Substitutions in a minibinder against a DUF4259 domain-containing protein

The target is a DUF4259 domain-containing protein from unclassified Bacteroidota.

Target sequence: MTNSTFSNFESETTATFTEDLIVNGYGLIAIALETIIDDAENADIISCEEALLSSEIIAAATGNPAHDFPGDLLEWMHTHIPQGSAEHANLLEMREKAADAIDNIVTNSELRELWEDTNSFSEWFDAQVALQKRILE

Starting binder sequence: EEDREIEEILEEIQYIYRELRRILYAFMLEILEQIEASKNGESKERKREILKILREIIRALRKFYTAIMEEIREKRER

In silico complex, binder last:
């Protein structure tokens, strides 16, 4: 059993990104993923974290939310991305893009470099692999 | 009293940063929608370049904001 305490939702980026989603709408999820797909190598840590949070939202949309998925974000999803909506379908169509973004982040990114220098690198890496599986399954 | 004035300045800077960020995101979202609706490859290419520039602007804004907030906090602690 891994002794994992890592969560993508513990970064300060979670609060800021959630506020931006409320104000600007769910289209920011596509923006976050495409930023990484286009240029993960030059993306800053916050852009990587936004892509991982966007991926968590897509995993939740597939029915596989993280056990610690924030309640206020889940409520926002139920209101603005309800099952059966065009918005929900669009998120499901982005599953492959999210998986690709995760691959880019874990392979070569400023965020990977940050975690490599810690004792928690394996926990961080395993969490992203698990997230990718939740999105695709 | 000075701590209160510094806190008000910090709140103003945070507000301005947040509003600028959200305006830039709104612009990016409009451009992205135009890309997805377009069937002209040359027009898509130019719009992708605009998105790249907007991403660079957001990164620069974030670095600038972070530097300002760190500078104010360091002076506050002295």
């Amino acid at each position: 059993m891994t002794n994992s305490t890592f969560s993508n939702f513990e970064s300060e980026t979670t609060a800021t990104f959630t506020e931006d989603l409320i104000v600007n709408g769910y289209g920011l999820i596509a923006i976050a993923l495409e930023t990484i797909i286009d240029d993960a190598e030059n993306a800053d840590i916050i852009s990587c974290e936004e892509a991982l949070l966007s991926s968590e939202i897509i995993a939740a949309a597939t029915g596989n939310p993280a056990h610690d998925f924030p309640g206020d974000l889940l409520e926002w999803m139920h209101t603005h991305i309800p099952q059966g909506s065009a918005e929900h379908a669009n998120l499901l169509e982005m599953r492959e893009k999210a998986a690709d973004a995760i691959d880019n982040i874990v392979t070569n990114s400023e965020l990977r470099e940050l975690w490599e220098d810690t004792n928690s690198f394996s926990e961080w890496f395993d969490a992203q692999v698990a997230l990718q599986k939740r999105i695709l399954e | 009293e000075e701590d209160r004035e510094i806190e008000e300045i910090l709140e103003e800077i945070q507000y301005i940063y947040r509003e600028l960020r959200r305006i830039l995101y709104a612009f990016m979202l409009e451009i992205l929608e135009q890309i997805e609706a377009s069937k002209n490859g040359e027009s898509k290419e130019r719009k992708r370049e605009i998105l790249k520039i907007l991403r660079e602007i957001i990164r620069a804004l974030r670095k600038f904001y972070t530097a300002i907030m760190e500078e104010i906090r360091e002076k506050r602690e002295r």

Every structure and outcome here is a computer prediction, with no lab measurement behind it.

Q: Binder E71, on helix 2, makes no lasting contact with the target. What does E71A do?

A: This candidate comes out ahead in the prediction and replaces the starting binder as the reference, the design that candidates build on and are compared with. A71 also stays off the target, while binder R55 gains a salt bridge to target D39. Removing a negative charge may suit this acidic target, but no contact at position 71 explains the gain.

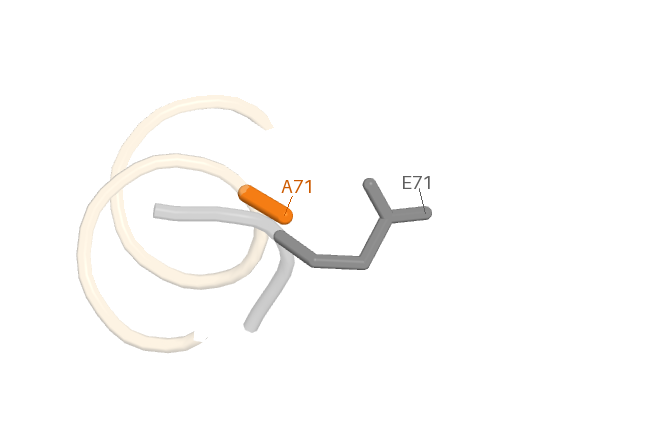
E71A, with the old side chain gray and the new one orange; target residues, blue in close-ups, are too distant to appear. These views use one predicted model apiece and draw its polar contacts as dashes; some don't hold up in repeat predictions, and the text doesn't count them.

Q: Binder R62, on helix 2, forms salt bridges with target D44 and E50, hydrogen-bonds to S47 and rests against I46. How does R62Y fare?

A: Predicted binding is much weaker, and the binder cannot be placed reliably. Tyrosine is neutral, so it probably cannot replace a positive charge shared between two carboxylates.

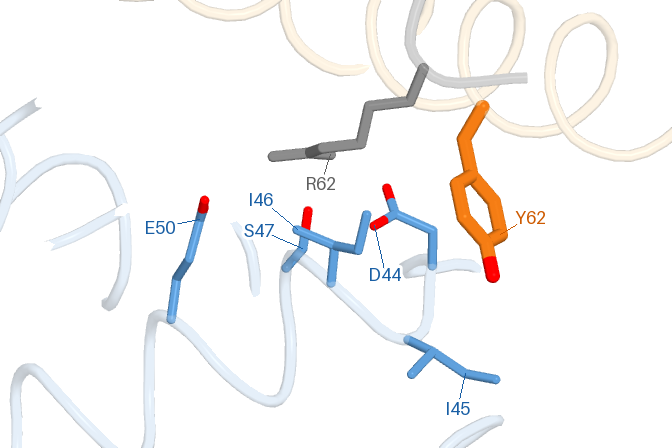
R62Y with target D44, I46, S47 and E50.

Q: Binder M28, on helix 1, lies against target I31. What happens with M28R?

A: The candidate falls far behind in the prediction, with no dependable binding arrangement. A charged group likely suits the hydrophobic I31 poorly, however acidic the surrounding surface.

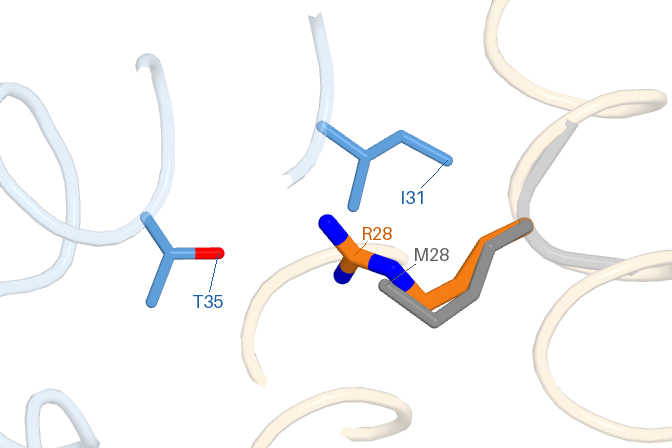
M28R, overlaid on the reference pose, with target I31 and T35.

Q: Binder R59, on helix 2, touches target N42 and D44, hydrogen-bonds to the E41 backbone and pairs with E110. Does R59K change anything?

A: Predicted binding is about the same, so the reference stays. K59 still touches target D44 and bonds to the N42 backbone, while binder R55 switches from target D39 to D38. The E110 salt bridge appears dispensable.

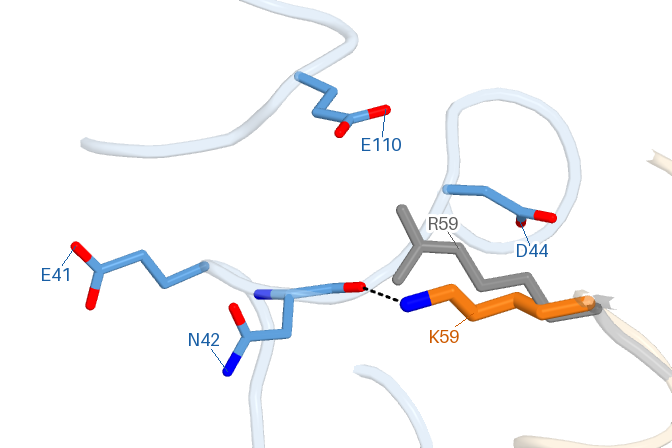
R59K with target E41, N42, D44 and E110.

Q: On binder helix 1, I23 has no regular partner, Y25 contacts target D20 and L28 and hydrogen-bonds to E50, and M28 meets target I31. What about I23P, Y25N and M28I together?

A: They are expected to hurt badly, and no trustworthy pose emerges. Proline may disrupt the helix, though the effects cannot be separated.

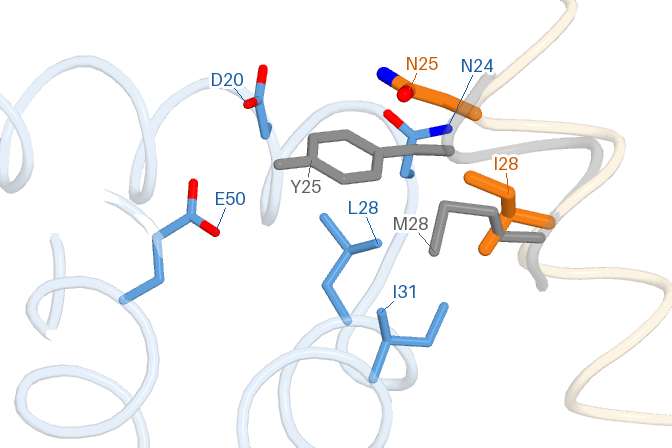
Y25N and M28I, overlaid on the reference pose, with target D20, N24, L28, I31 and E50.

Q: Binder R22, on helix 1, pairs with target E19 and D20, touches V23 and has a backbone hydrogen bond with N24. On helix 2, R55 hydrogen-bonds to target T35 and pairs with D39, while R59 lies along target N42 and D44. What follows from R22T, R55M and R59A?

A: The candidate is predicted to bind far worse. T22 only grazes target V23 and N24, M55 rests on target E34 and T35, and A59 hardly reaches target D44. Losing three positive charges against an acidic surface is a plausible cause.

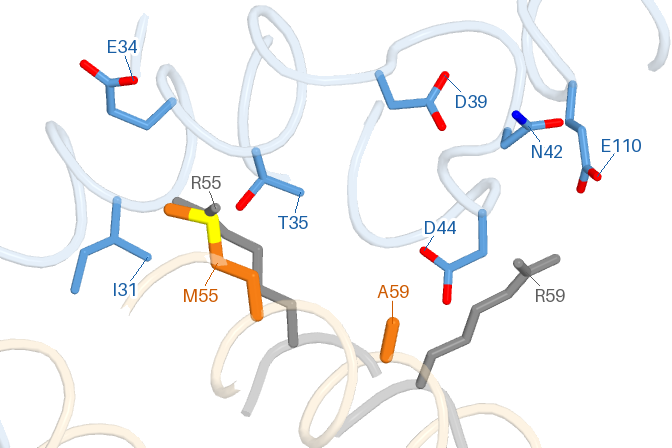
R55M and R59A with target E34, T35, D39, N42 and D44.

Q: Binder R21, on helix 1, pairs with target D20, as R55 does with target D39 and R62 with target D44 and E50. How do R21H, R55K and R62F perform?

A: They are predicted to destabilize the complex greatly, leaving its arrangement uncertain. Phenylalanine and a mostly neutral histidine probably forfeit salt bridges; the lysine's own effect is unknown.

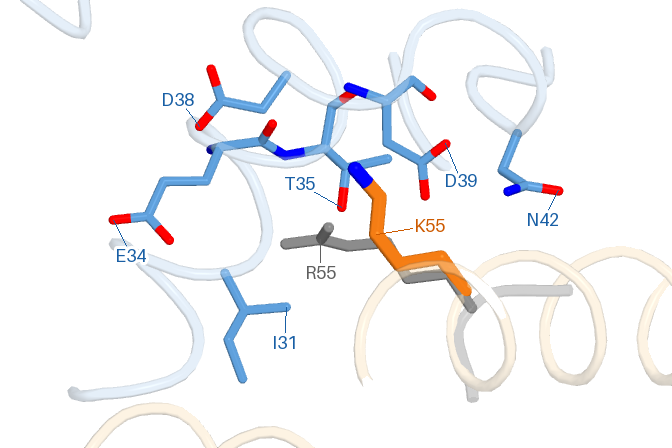
R55K, overlaid on the reference pose, with target T35, D38 and D39.

Q: On binder helix 1, L29 nestles among target N24, G27, L28 and I31, and L32 brushes target A30, I31 and E34. Binder R55 holds target T35 and D39. What do L29M, L32E and R55Y bring?

A: Predicted binding is far weaker, with no credible pose. The new glutamate may repel target E34, methionine may fit less snugly, and tyrosine lacks arginine's charge. Any of these could contribute.

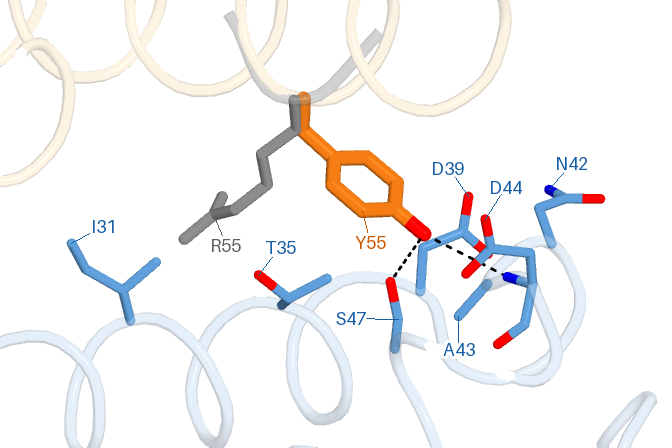
R55Y with target I31, T35, D39, N42 and D44.

Q: Binder R22 reaches both E19 and D20 on the target. What does R22K do?

A: It comes out behind in the prediction. K22 keeps target E19, V23 and N24 but loses D20, and binder R18 picks up a salt bridge to E19. Lysine may span the two acids less well, though that does not make those bridges essential.

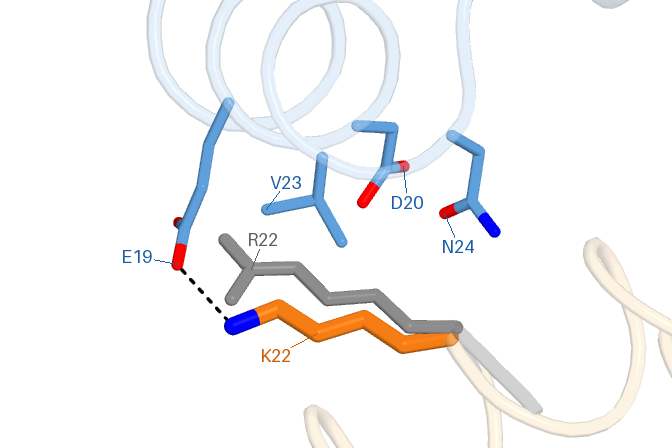
R22K with target E19, D20, V23 and N24.

Q: Binder R55 hydrogen-bonds to target T35 and forms a salt bridge with D39. How does R55H fare alone?

A: It is expected to hurt severely, and the binder's placement becomes unreliable. Histidine is probably too short and too seldom charged for this role.

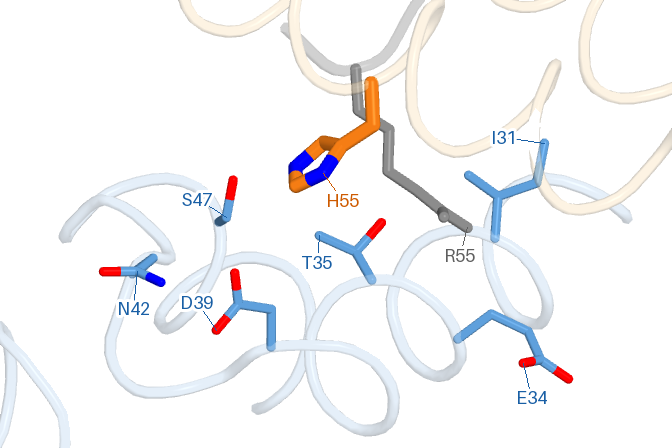
R55H with target E34, T35, D39 and N42.

Q: What if that same arginine, bonded to target T35 and D39, undergoes R55M instead?

A: This candidate lands far behind in the prediction. M55 leans on target E34 and T35 without polar bonds, and binder R22 loses its bonds to target E19, D20 and N24, although binder L32 settles against target I31. A long side chain without charge seems insufficient here.

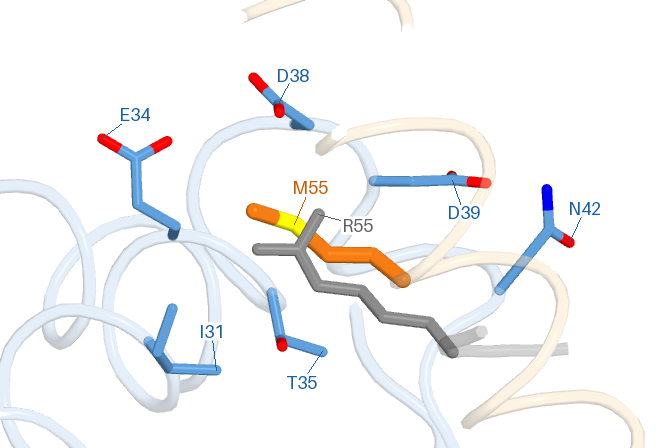
R55M with target E34, T35, D38 and D39.

Q: Binder L32 makes only glancing contact with target A30, I31 and E34. What comes of L32H?

A: The candidate is predicted to bind better and becomes the reference. H32 sits against target I31 and hydrogen-bonds to E34. Its polar ring likely suits this border between hydrophobic and acidic surfaces.

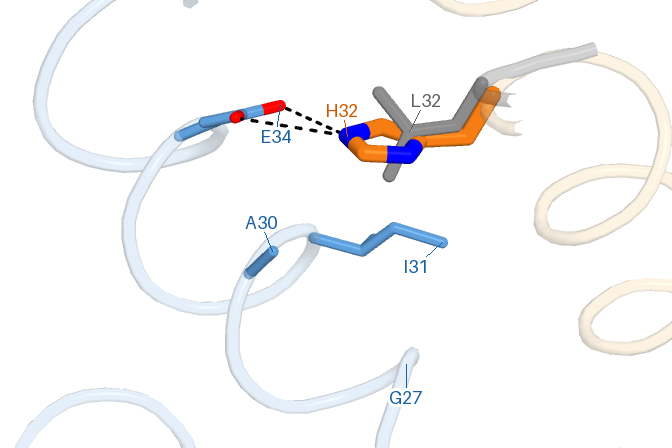
L32H with target G27, A30, I31 and E34.

Q: In this reference, binder R22 contacts only target V23 and N24, Y25 meets target D20, L28 and E50, and R59 meets target E41, N42 and D44. What do R22T, Y25N and R59K do together?

A: Predicted binding is stronger, and all three enter the reference. T22 preserves the contacts at its position. N25 gives up target E50 but hydrogen-bonds to D20 and N24 and still touches L28, while K59 bonds to the target N42 backbone and touches D44. Binder R21 gains a salt bridge to target E19, and R55 moves from target D39 to D38.

Asparagine's new bonds may help, but no substitution can be credited alone. R22T and Y25N each appeared in a combination that fell far behind, so a group's result need not apply to each member.

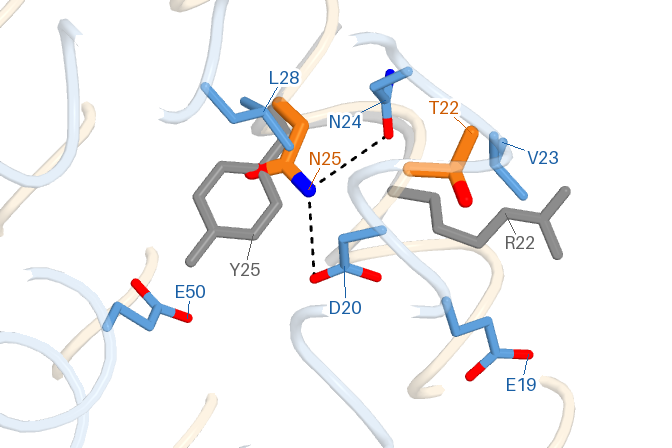
Y25N and R22T with target D20, V23, N24, L28 and E50.

Q: On binder helix 2, R62 still engages target D44, I46, S47 and E50, while T66 and E70 have no consistent partners. What about R62Y, T66L and E70D?

A: The set is predicted to destabilize the complex. Y62 merely skims target E12 and I46, and L66 and D70 remain unengaged. Binder R21 and R55 turn to target E50, while binder M28 and L29 lose target I31. This suggests that the interface shifts without R62, at the cost of hydrophobic contact.

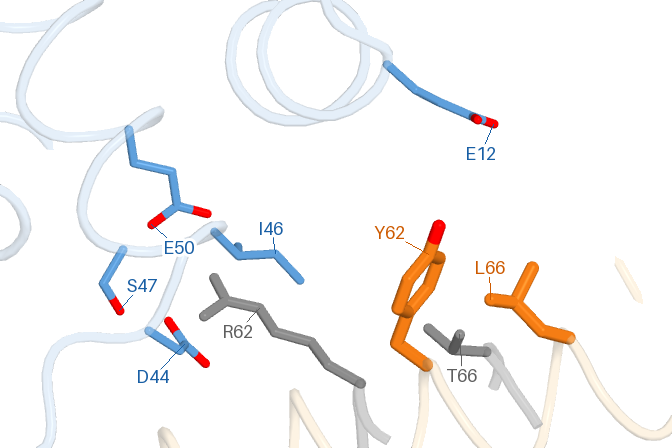
R62Y and T66L with target E12, D44, I46, S47 and E50.

Q: On binder helix 1, E8 has no stable contact and R18 pairs with target E19. Binder R62 bridges target D44 and E50. How do E8Q, R18L and R62Y fare?

A: The candidate is predicted to bind much worse, with no reliable pose to inspect. Removing salt bridges from both helices is the likely reason.

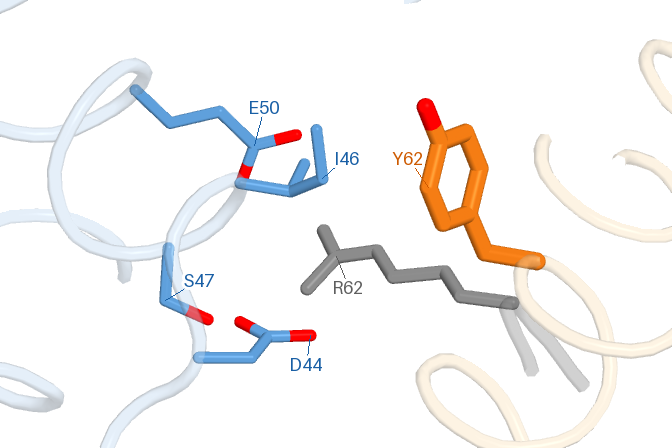
R62Y with target D44, I46, S47 and E50.

Q: Binder R18 and R62 have those same partners, and Y65, on helix 2, has none that persists. What happens with R18L, R62Y and Y65Q?

A: Predicted binding is again far weaker. L18 scarcely meets target E19, and Q65 stays unengaged. Y62 touches target T16 and I46 and hydrogen-bonds to D20 and E50, but binder M28 loses target I31 and R55 leaves target T35 for S47 and E50. The new bonds apparently cannot make up for the lost ones.

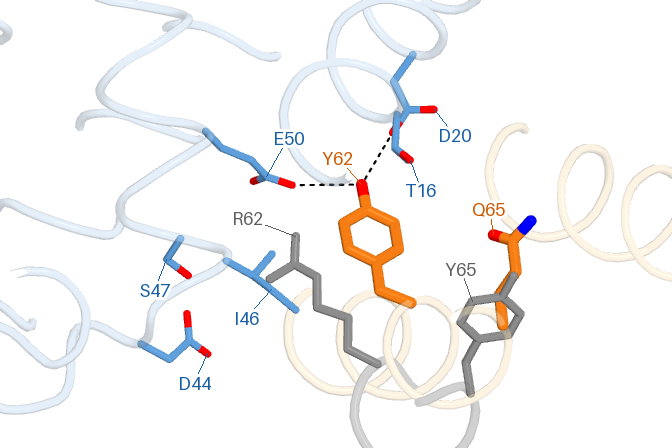
R62Y and Y65Q with target T16, D20, D44, I46 and E50.

The best design overall carries R22T, Y25N, L32H, R59K and E71A. It comes out far ahead of the starting binder in the prediction, with a confidently modelled interface.

Final binder sequence: EEDREIEEILEEIQYIYRELRTILNAFMLEIHEQIEASKNGESKERKREILKILREIIKALRKFYTAIMEAIREKRER

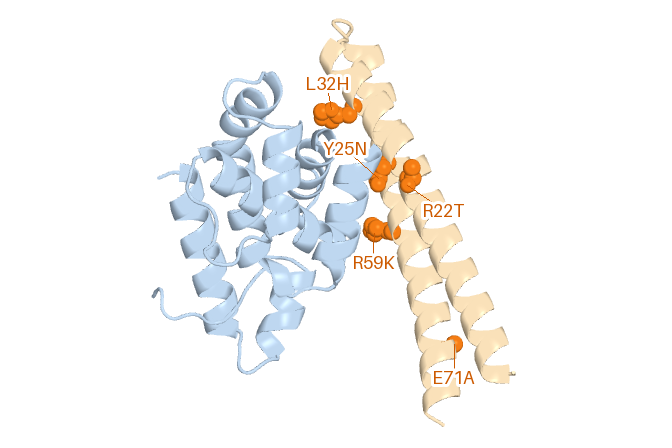
The final complex, target pale blue and binder pale orange, with side chains that differ from the start as orange spheres.

The predictions favor a binder that covers a hydrophobic patch and surrounds it with positive and polar groups. Binder M28 and L29 supply nonpolar contact around target I31. On helix 2, arginine is preferred at 55, for target T35 and D38 or D39, and at 62, for target D44 and E50; position 59 accepts lysine or arginine. On helix 1, R18 and R21 meet the target's E19 and D20 region, and H32 adds a hydrogen bond to target E34. The small polar T22 and N25 are favored as a set with K59.

The predictions argue against uncharged replacements at binder positions 55 and 62 and against arginine at 28. Less certainly, because they were tried only in combinations, it seems best to avoid proline within helix 1, an acid at 32, and loss of the positive charge at 18 or 21.